The target is a DUF4259 domain-containing protein from Nocardioides.

Target sequence: MSVWGTGAFENDEAAAWCDELDDHADPGDFAVRTLRTGDTPGRVVAAASWLAAGVPGVAEPVDGPSTPPITPDAETADAAVEALGAVLTDEPWFGQWADPAERAAARAYVRSVIETWETTIG

Starting antibody Fv, with VH and VL each numbered sequentially: VH: EVQLVESGGGLVQPGGSLRLSCAASGYTFSSGRINWVRQAPGKGLEWVGRINAKFELKQYSGKFKGRFTISADTSKNTAYLQMNSLRAEDTAVYYCARKYQIGNTVKTVWGQGTLVTVSS VL: DIQMTQSPSSLSASVGDRVTITCRSSQSKNEGLNIRFLEWYQQKPGKAPKLLIYKNDELQSGVPSRFSGSGSGTDFTLTISSLQPEDFATYYCFQKEPHGATFGQGTKVEIK

Co-folded model of the target and the binder:
């Protein structure tokens, strides 16, 4: 598995997820299921970031899927925060960034997505 | 039913320290954020900071220049505000507050507040 | 740090008047996943604040429909379409972001 940046879509897992989402008949449901099934870290971060871009006032992420974001339902925030929390504890995932500064930036990005979702709920 | 109860306020001399507590019931700190807000007598509301206790994610108003620290003990369902190097202008009622969403309904909870008086 | 400026700081109005309170934030970028939501609170003497409007323009459950929020970017407005005697209070805007939050200084509304 390869990473080339610290953003939501700068890794192989996220790139594959974007292709699957762009081919899915119900992209909103696909993205929410990614969060609820406890999927791999790259896929979880991609899904949470894409869904967040559907919240009014959130800017679209750079280099995401071709499918436009949709407005998420109210329960999505809880699912996103829970799934992203599990990513924060996945040390093998963050170990893929050899540079400690990049590793810290990757963690900070995941934390920023959590804070975005928490701002939508309180 | 979610309830928040602040405690630990009182009289303290300038330069002193005080720890406030925000005890929650009907809610587990494992989700959502607790905010600390203060209001000096006859003055407006002022946001102090907040914490997501589950992930230890903290934000502070820069006005306090690192004098205040927010923490939580999830086993006690309690958030804390540690205030150091207190000054007369820190005299205020201190509230903890939480918002949360259930379905499409937003709920808000504020504690009753606890008074901190900084005076010689 | 976000700066929030409310206008006016106080006003007097008659029952039935349309009242408008404005709130302006200092420049803050909405880039990537950085969002800003504005809320409006009502506070009566000796009471904790009460949420009126959240997510810029969403009316809180149980709040009368004479209250409305509008605006975007840096400029926001709370409107009371027909002021009632129970609307005597101080009103605060509150902007929250992933990195912090700030209250406006408040607007005291007095009924003539």
């Amino acid at each position: 598995m390869s990473v080339w940046g610290t953003g939501a879509f700068e890794n192989d897992e996220a790139a594959a997820w974007c292709d699957e989402l762009d081919d899915h008949a119900d992209p909103g449901d696909f993205a929410v299921r990614t969060l609820r099934t406890g999927d791999t870290p790259g896929r979880v971060v991609a899904a949470a970031s894409w869904l967040a871009a559907g919240v009014p006032g959130v800017a679209e992420p750079v280099d995401g899927p071709s499918t436009p974001p949709i407005t998420p339902d109210a329960e999505t925030a809880d699912a996103a925060v829970e799934a992203l929390g599990a990513v924060l504890t996945d040390e093998p995932w963050f170990g893929q960034w050899a540079d400690p500064a990049e590793r810290a930036a990757a963690r900070a990005y995941v934390r920023s997505v959590i804070e975005t979702w928490e701002t939508t709920i309180g | 039913e979610v309830q928040l109860v602040e405690s630990g306020g009182g009289l303290v001399q300038p330069g002193g320290s005080l720890r406030l507590s925000c005890a929650a019931s009907g809610y587990t700190f494992s989700s959502g954020r607790i905010n600390w807000v203060r209001q000096a007598p006859g003055k407006g509301l002022e946001w102090v900071g907040r914490i997501n206790a589950k992930f230890e994610l903290k934000q502070y108003s820069g006005k306090f220049k690192g004098r205040f620290t927010i923490s939580a003990d999830t086993s006690k369902n309690t958030a804390y505000l540690q205030m150091n190097s207190l000054r007369a202008e820190d005299t205020a009622v201190y509230y903890c507050a939480r918002k949360y969403q259930i379905g499409n309904t937003v709920k808000t909870v504020w504690g009753q507040g606890t008074l901190v008086t900084v005076s010689s | 740090d976000i700066q929030m400026t409310q206008s006016p700081s106080s006003l007097s109005a008659s029952v039935g008047d349309r009242v408008t309170i404005t709130c302006r934030s200092s420049q803050s970028k909405n880039e990537g996943l950085n969002i800003r939501f504005l809320e409006w609170y009502q506070q009566k003497p000796g009471k904790a604040p009460k949420l009126l409007i959240y997510k810029n323009d969403e009316l809180q459950s149980g709040v009368p429909s004479r209250f409305s929020g509008s605006g975007s970017g840096t400029d926001f407005t709370l409107t009371i379409s027909s002021l009632q005697p129970e609307d005597f209070a101080t009103y605060y805007c509150f902007q929250k972001e992933p990195h912090g939050a700030t209250f406006g200084q408040g607007t005291k509304v007095e009924i003539k």

Every structure here, and every verdict on whether binding rises, falls or holds, is computed rather than measured.

The first mutant changes VH F to P at position 55 and VH N to Q at position 104. VH F55 lies against V81 and G85 on a target helix, while VH N104 only grazes target A74. Once these mutations are introduced, the Fv is predicted to become a much weaker binder. No reliable pose emerges. Proline removes an aromatic surface and constrains the CDR-H2 backbone, a plausible cause, though its partner mutation may contribute.

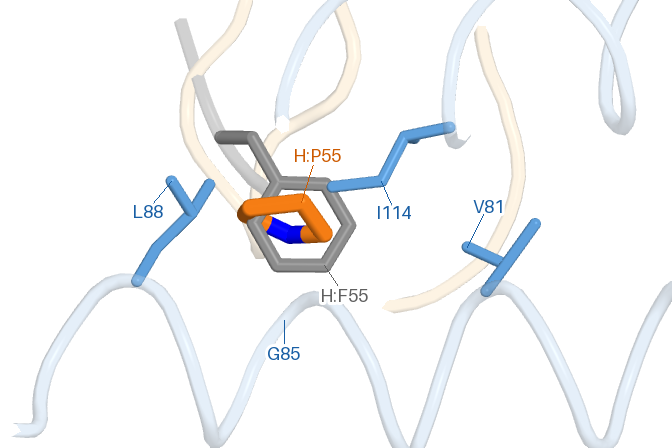
VH F to P at position 55 beside target V81, G85, L88 and I114, with the old side chain gray, the new one orange and target residues blue. Only one of the repeated predictions is pictured each time, with dashes for its possible hydrogen bonds; a bond that most other predictions lack is treated as absent in the text.

Next come VH K to R at position 99 and VL P to T at position 98. VH K99 rests on target G122, and VL P98 on target E115 and T116. Introduced into the parent sequence, the pair produces a predicted gain in binding and is carried forward. VH R99 adds a hydrogen bond to the G122 backbone. VL T98 keeps proline's contacts, reaches target S112 and hydrogen-bonds to T116. Both add polar bonds without giving up packing, so either could explain the gain.

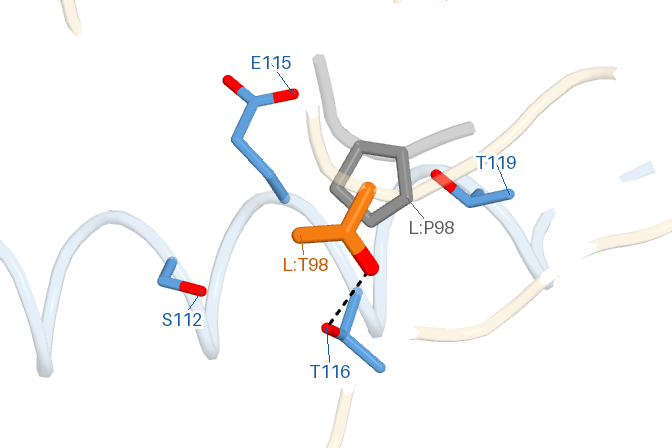
VL P to T at position 98, with target S112, E115, T116 and T119.

Another mutant pairs VH Q to R at position 101 with VL F to Y at position 37. VH Q101 has no lasting contact, and VL F37 covers target T119 and T120. Once these mutations are made, the modelled interaction is strengthened, and both are kept. VH R101 hydrogen-bonds to the backbone of target A74, while VL Y37 covers the same threonines. Arginine's reach may help, but tyrosine's share is not separated from it.

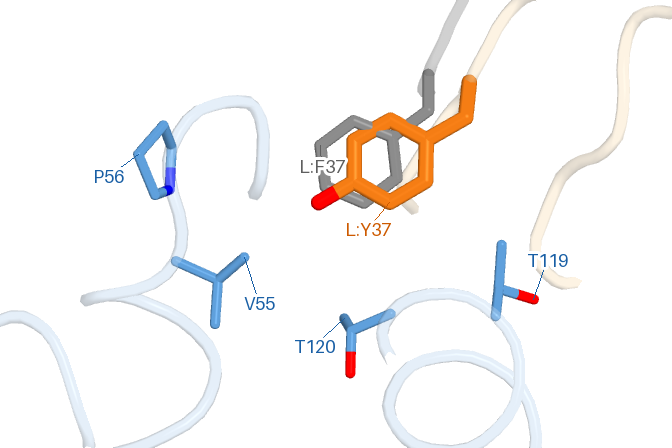
VL F to Y at position 37, with target V55, P56, T119 and T120.

VH R to H at position 50 comes with VL K to R at position 96. VH R50 forms a salt bridge with target E115, and VL K96 touches target T119 and G122, bonding to the latter's backbone. These mutations probably leave the predicted binding about as tight, and the parent sequence stays. VH H50 holds E115 by a hydrogen bond, and VL R96 bonds to the backbones of T119 and G122. Elsewhere, VL L33 loses target V113 and VL K55 its bond to target T120. Gains and losses may cancel.

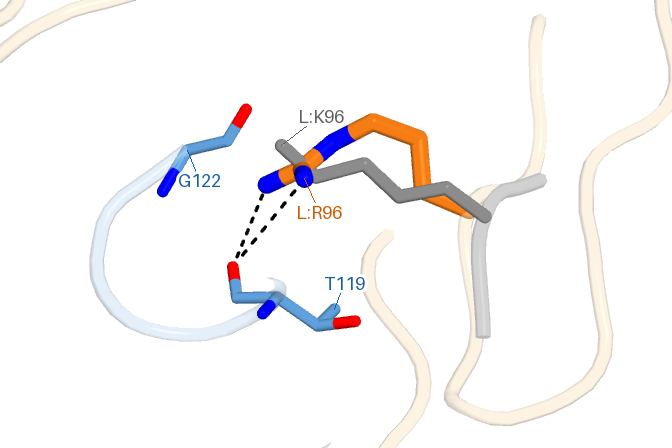
VL K to R at position 96, with target T119 and G122.

The next mutations are VH N to W at position 52 and VH R to L at position 101, replacing residues that hydrogen-bond to target E118 and the A74 backbone, respectively. For predicted binding, the pair is very harmful. The model cannot place the Fv with confidence. Leucine's side chain cannot hydrogen-bond, and tryptophan may be too bulky for asparagine's place, so both are suspects.

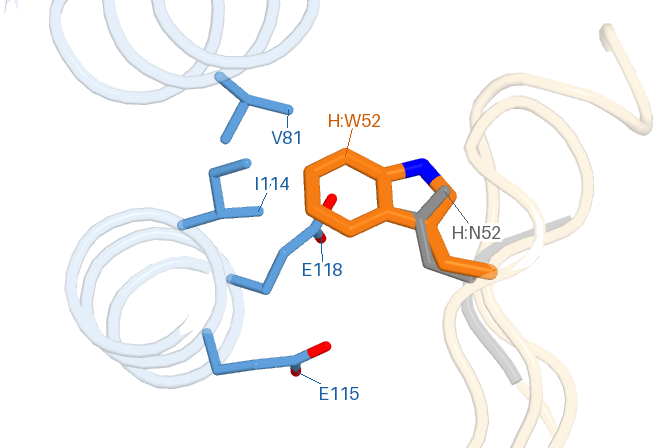
VH N to W at position 52, laid onto the parent's pose, with target V81, I114, E115 and E118.

A broader mutant combines VH G to R at position 32, VH F to N at position 55, VL L to E at position 33 and VL I to K at position 35. VH G32 skims target E118, and VH F55 covers target V81 and G85. VL L33 sits against target S49, A52 and V113, and VL I35 against target G57, V58, T116 and T119. Introducing the set sharply lowers the predicted affinity. No dependable pose remains. Putting charges into largely nonpolar contacts is probably costly, though no single mutation can be blamed.

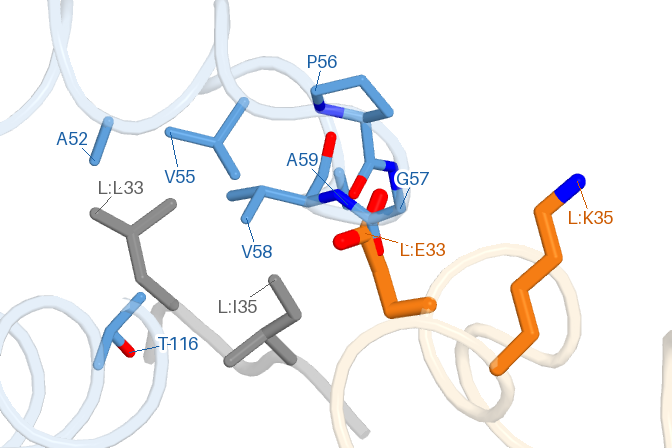
VL L to E at position 33 and I to K at position 35, laid onto the parent's pose, with target A52, V55, P56, G57, V58, A59 and T116.

VH N to G at position 52 is then tried with VL G to L at position 32. The asparagine bonds to target E118, and the glycine brushes target Y109. With both introduced, the Fv is expected to become a far weaker binder. VH G52 hardly reaches E118, and VL L32 only skims target E60, P61 and Y109. VH R33 and R50 lose their salt bridges to target E115, and VL K55 its bond to T120. New contacts from VH Q59 to E115 and VH R33 to T119 apparently cannot compensate. VH N52 may help organize the polar network on this helix.

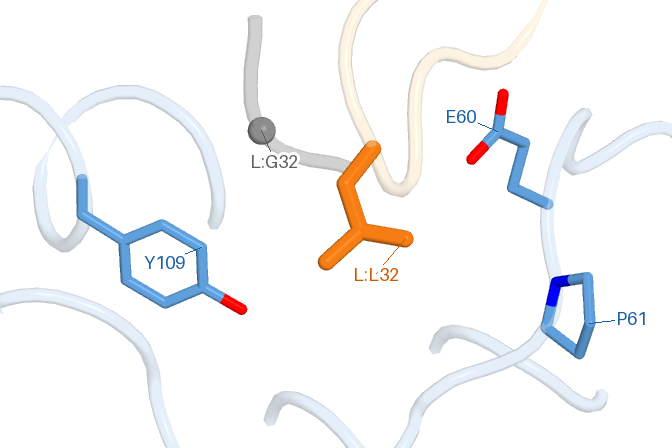
VL G to L at position 32, with the parent laid onto the mutant's pose and target E60, P61 and Y109 shown.

Another set is VH R to V at position 33, VH L to N at position 57, VL Y to H at position 37 and VL K to R at position 55. VH R33 forms a salt bridge with target E115 and hydrogen-bonds to E118 and T119, while VH L57 lies on target L88, R111 and I114. VL Y37 covers target T119 and T120, and VL K55 bonds to the T120 backbone. In the parent sequence, these mutations produce a large predicted loss in binding. The pose becomes uncertain. Valine cannot replace arginine's charge or bonds, a likely but unisolated cause.

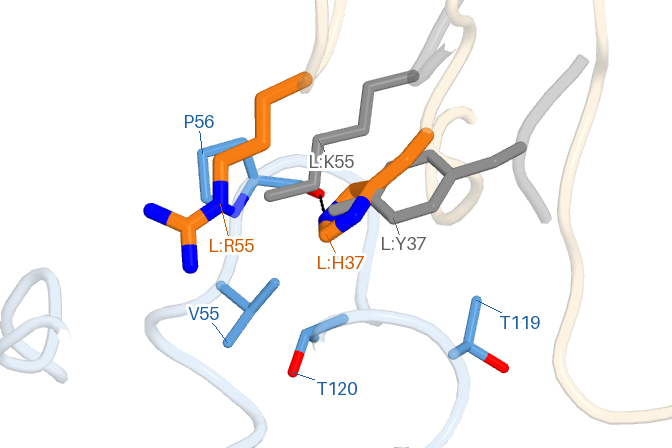
VL Y to H at position 37 and K to R at position 55, with target V55, P56, T119 and T120.

Aromatic rings enter through VH R to H at position 33, VH R to W at position 101, VL I to F at position 35 and VL K to Y at position 96. On the target, VH R33 holds E115, E118 and T119, VH R101 bonds to A74, VL I35 fits against G57, V58, T116 and T119, and VL K96 meets T119 and G122. Once these mutations are made, the modelled interaction is severely undermined. No trustworthy pose results. Rigid rings may fit poorly where flexible, charged side chains reach their partners, and phenylalanine may crowd isoleucine's site.

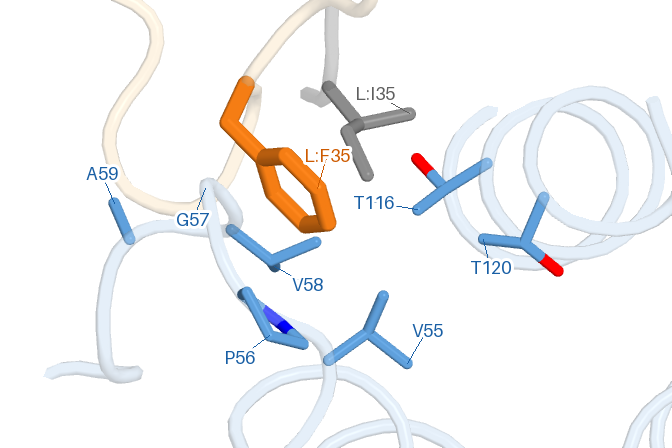
VL I to F at position 35, laid onto the parent's pose, with target V55, P56, G57, V58, A59, T116 and T120.

A single mutation, VL G to P at position 32, replaces the glycine that brushes target Y109. It probably leaves the Fv binding more tightly, by prediction, and joins the parent sequence. VL P32 only lightly touches the target loop from A59 to V62. However, VL L33 gains target A53 and a backbone-to-backbone hydrogen bond with A59, and VL H99 bonds to target S112. VL L33 gives up V113, VH Q59 leaves E115, and the salt bridge from VH K54 to target E82 goes. Proline likely helps by holding CDR-L1 in a shape that suits its neighbours.

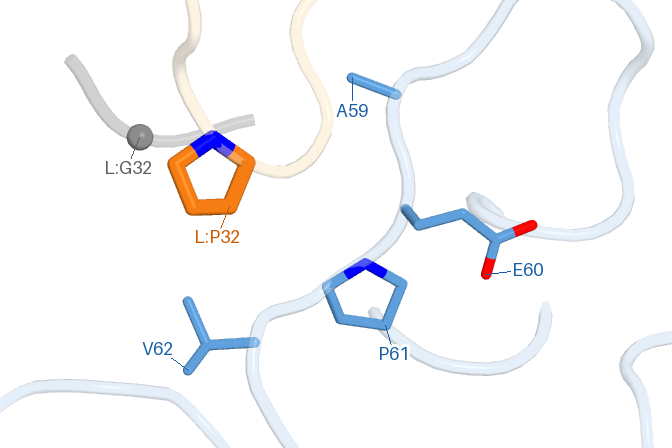
VL G to P at position 32, with the parent laid onto the mutant's pose and target A59, E60, P61 and V62 shown.

VH R to Y at position 101 is paired with VL L to M at position 33. VH R101 now rests on target I121. VL L33 contacts target S49, A52, A53, V58 and P61, and its backbone bonds to A59 and T116. For computed binding, the pair is harmful. VH Y101 keeps I121, and VH R33 gains a bond to the target E118 backbone. VL M33 reaches target Y109 but loses A52, A53 and the A59 bond, suggesting that branched leucine fits better, although the lost arginine may also matter.

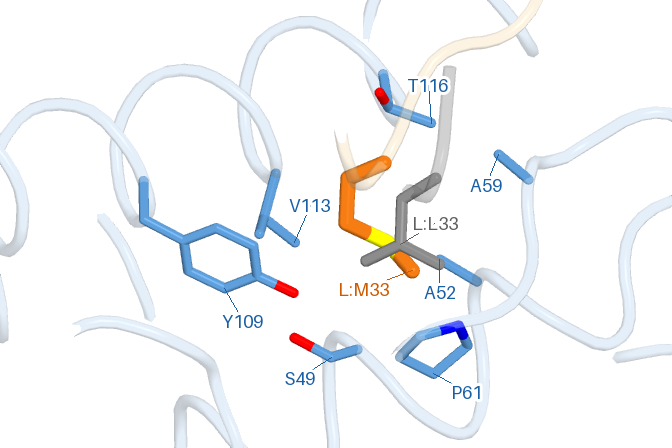
VL L to M at position 33, with target S49, A52, A59, P61, Y109, V113 and T116.

The following mutant changes VH R to K at both position 33 and position 101. The former engages target E115, E118 and T119, and the latter target I121. Introducing the lysines greatly lowers the predicted affinity. The model settles on no convincing pose. Charge is conserved, so arginine's flat guanidinium group, able to bond in several directions, probably matters at one or both sites.

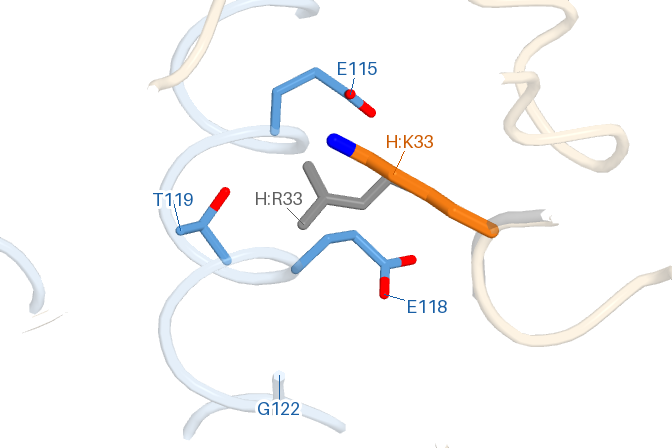
VH R to K at position 33, laid onto the parent's pose, with target E115, E118, T119 and G122.

VH F to N at position 55 and VL K to Y at position 96 are now tried as a pair. VH F55 spans target V81, G85, L88 and I114, while VL K96 touches target T119 and bonds to the G122 backbone. With these mutations, the Fv becomes a much weaker binder in the model. VH N55 merely grazes I114, and VL Y96 keeps T119 but not the G122 bond. The pose moves, breaking the links from VH R50 to target E115, VL N34 to A59 and VL K55 to T120. Both the uncovered hydrophobic patch and the lost backbone bond are plausible causes.

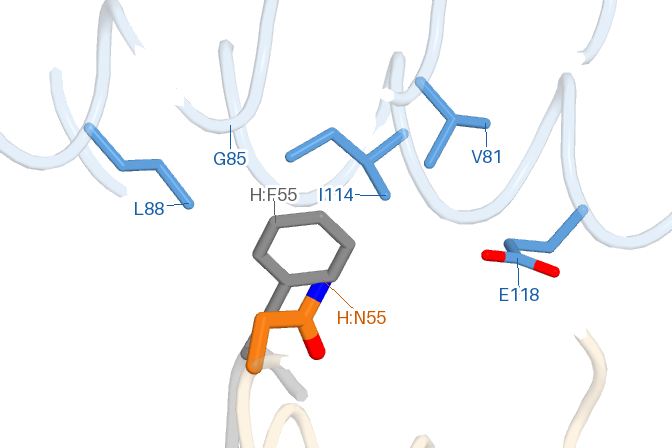
VH F to N at position 55, with target V81, G85, L88, I114 and E118.

VL E to Q at position 31 alters a residue in slight contact with target A59. Introduced into the parent sequence, it produces no net change in predicted binding and is not kept. VL Q31 is just as peripheral, although VH Q59 gains a hydrogen bond to target E115. The charge here seems to matter little.

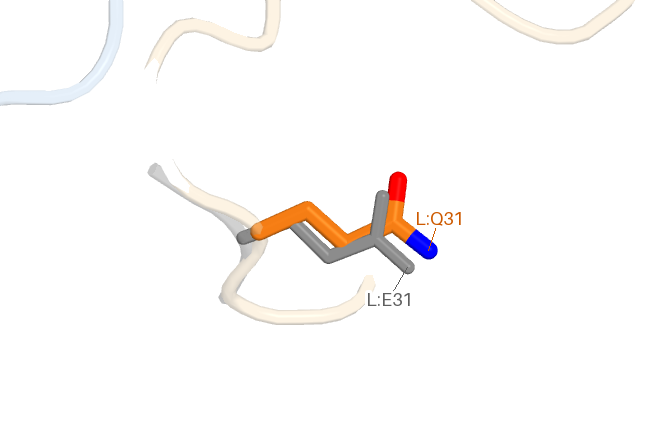
VL E to Q at position 31, with no target residue near enough to draw.

A further mutant combines VH A to P at position 53, VH L to I at position 57, VL N to T at position 30 and VL N to S at position 34. VH A53 and VL N30 have no persistent contacts. VH L57 lies on target R111, I114 and E115, and VL N34 bonds backbone to backbone with target A59. Once the set is made, the predicted interaction is strengthened, and all are kept. VH I57 and VL S34 preserve those contacts, VH P53 still makes none, and VL T30 meets A59. VL P32 settles onto target P61 and VH K54 regains target E82, while VL L33 loses V58 and VL H99 its bond to S112. Better-shaped loops may explain the gain, but no mutation earns individual credit.

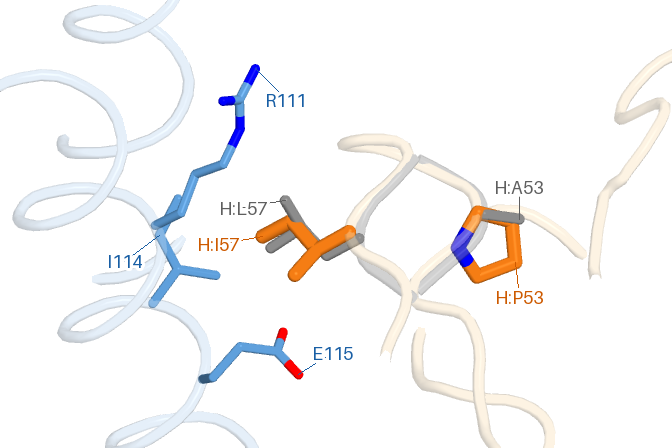
VH L to I at position 57 and A to P at position 53, with target R111, I114 and E115.

This is the best design overall, with a confidently modelled interface and predicted binding far better than at the start: VH: EVQLVESGGGLVQPGGSLRLSCAASGYTFSSGRINWVRQAPGKGLEWVGRINPKFEIKQYSGKFKGRFTISADTSKNTAYLQMNSLRAEDTAVYYCARRYRIGNTVKTVWGQGTLVTVSS VL: DIQMTQSPSSLSASVGDRVTITCRSSQSKTEPLSIRYLEWYQQKPGKAPKLLIYKNDELQSGVPSRFSGSGSGTDFTLTISSLQPEDFATYYCFQKETHGATFGQGTKVEIK

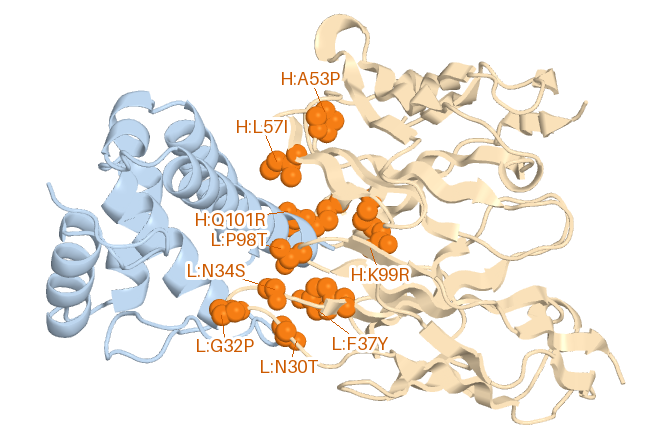
The final complex, with the target pale blue, the binder pale orange and side chains that differ from the start as orange spheres.

The predictions favor a binder that meets the target helix around E115, E118 and T119 with charged and polar groups: arginine at VH 33, asparagine at VH 52, threonine at VL 98, and arginine at VH 50, where histidine appears tolerable. Long basic side chains at VH 99, VL 55 and VL 96 suit the target backbone at T120 and G122. Arginine is also favored at VH 101, though its contact varies.

Hydrophobic packing flanks this polar centre. The models favor phenylalanine at VH 55 over the target's V81 and L88 patch, a branched aliphatic residue at VH 57 against I114, and an aromatic ring at VL 37 over T119 and T120. Near the target loop from G57 to V62, they favor leucine at VL 33, isoleucine at VL 35 and proline at VL 32, the only improvement shown in isolation.

The predictions argue against replacing VH R33, even with lysine, or VH N52 and F55, and against charges at VL 33 and 35 or tyrosine at VL 96. These warnings all come from combined mutations, so the cost of each alone remains uncertain.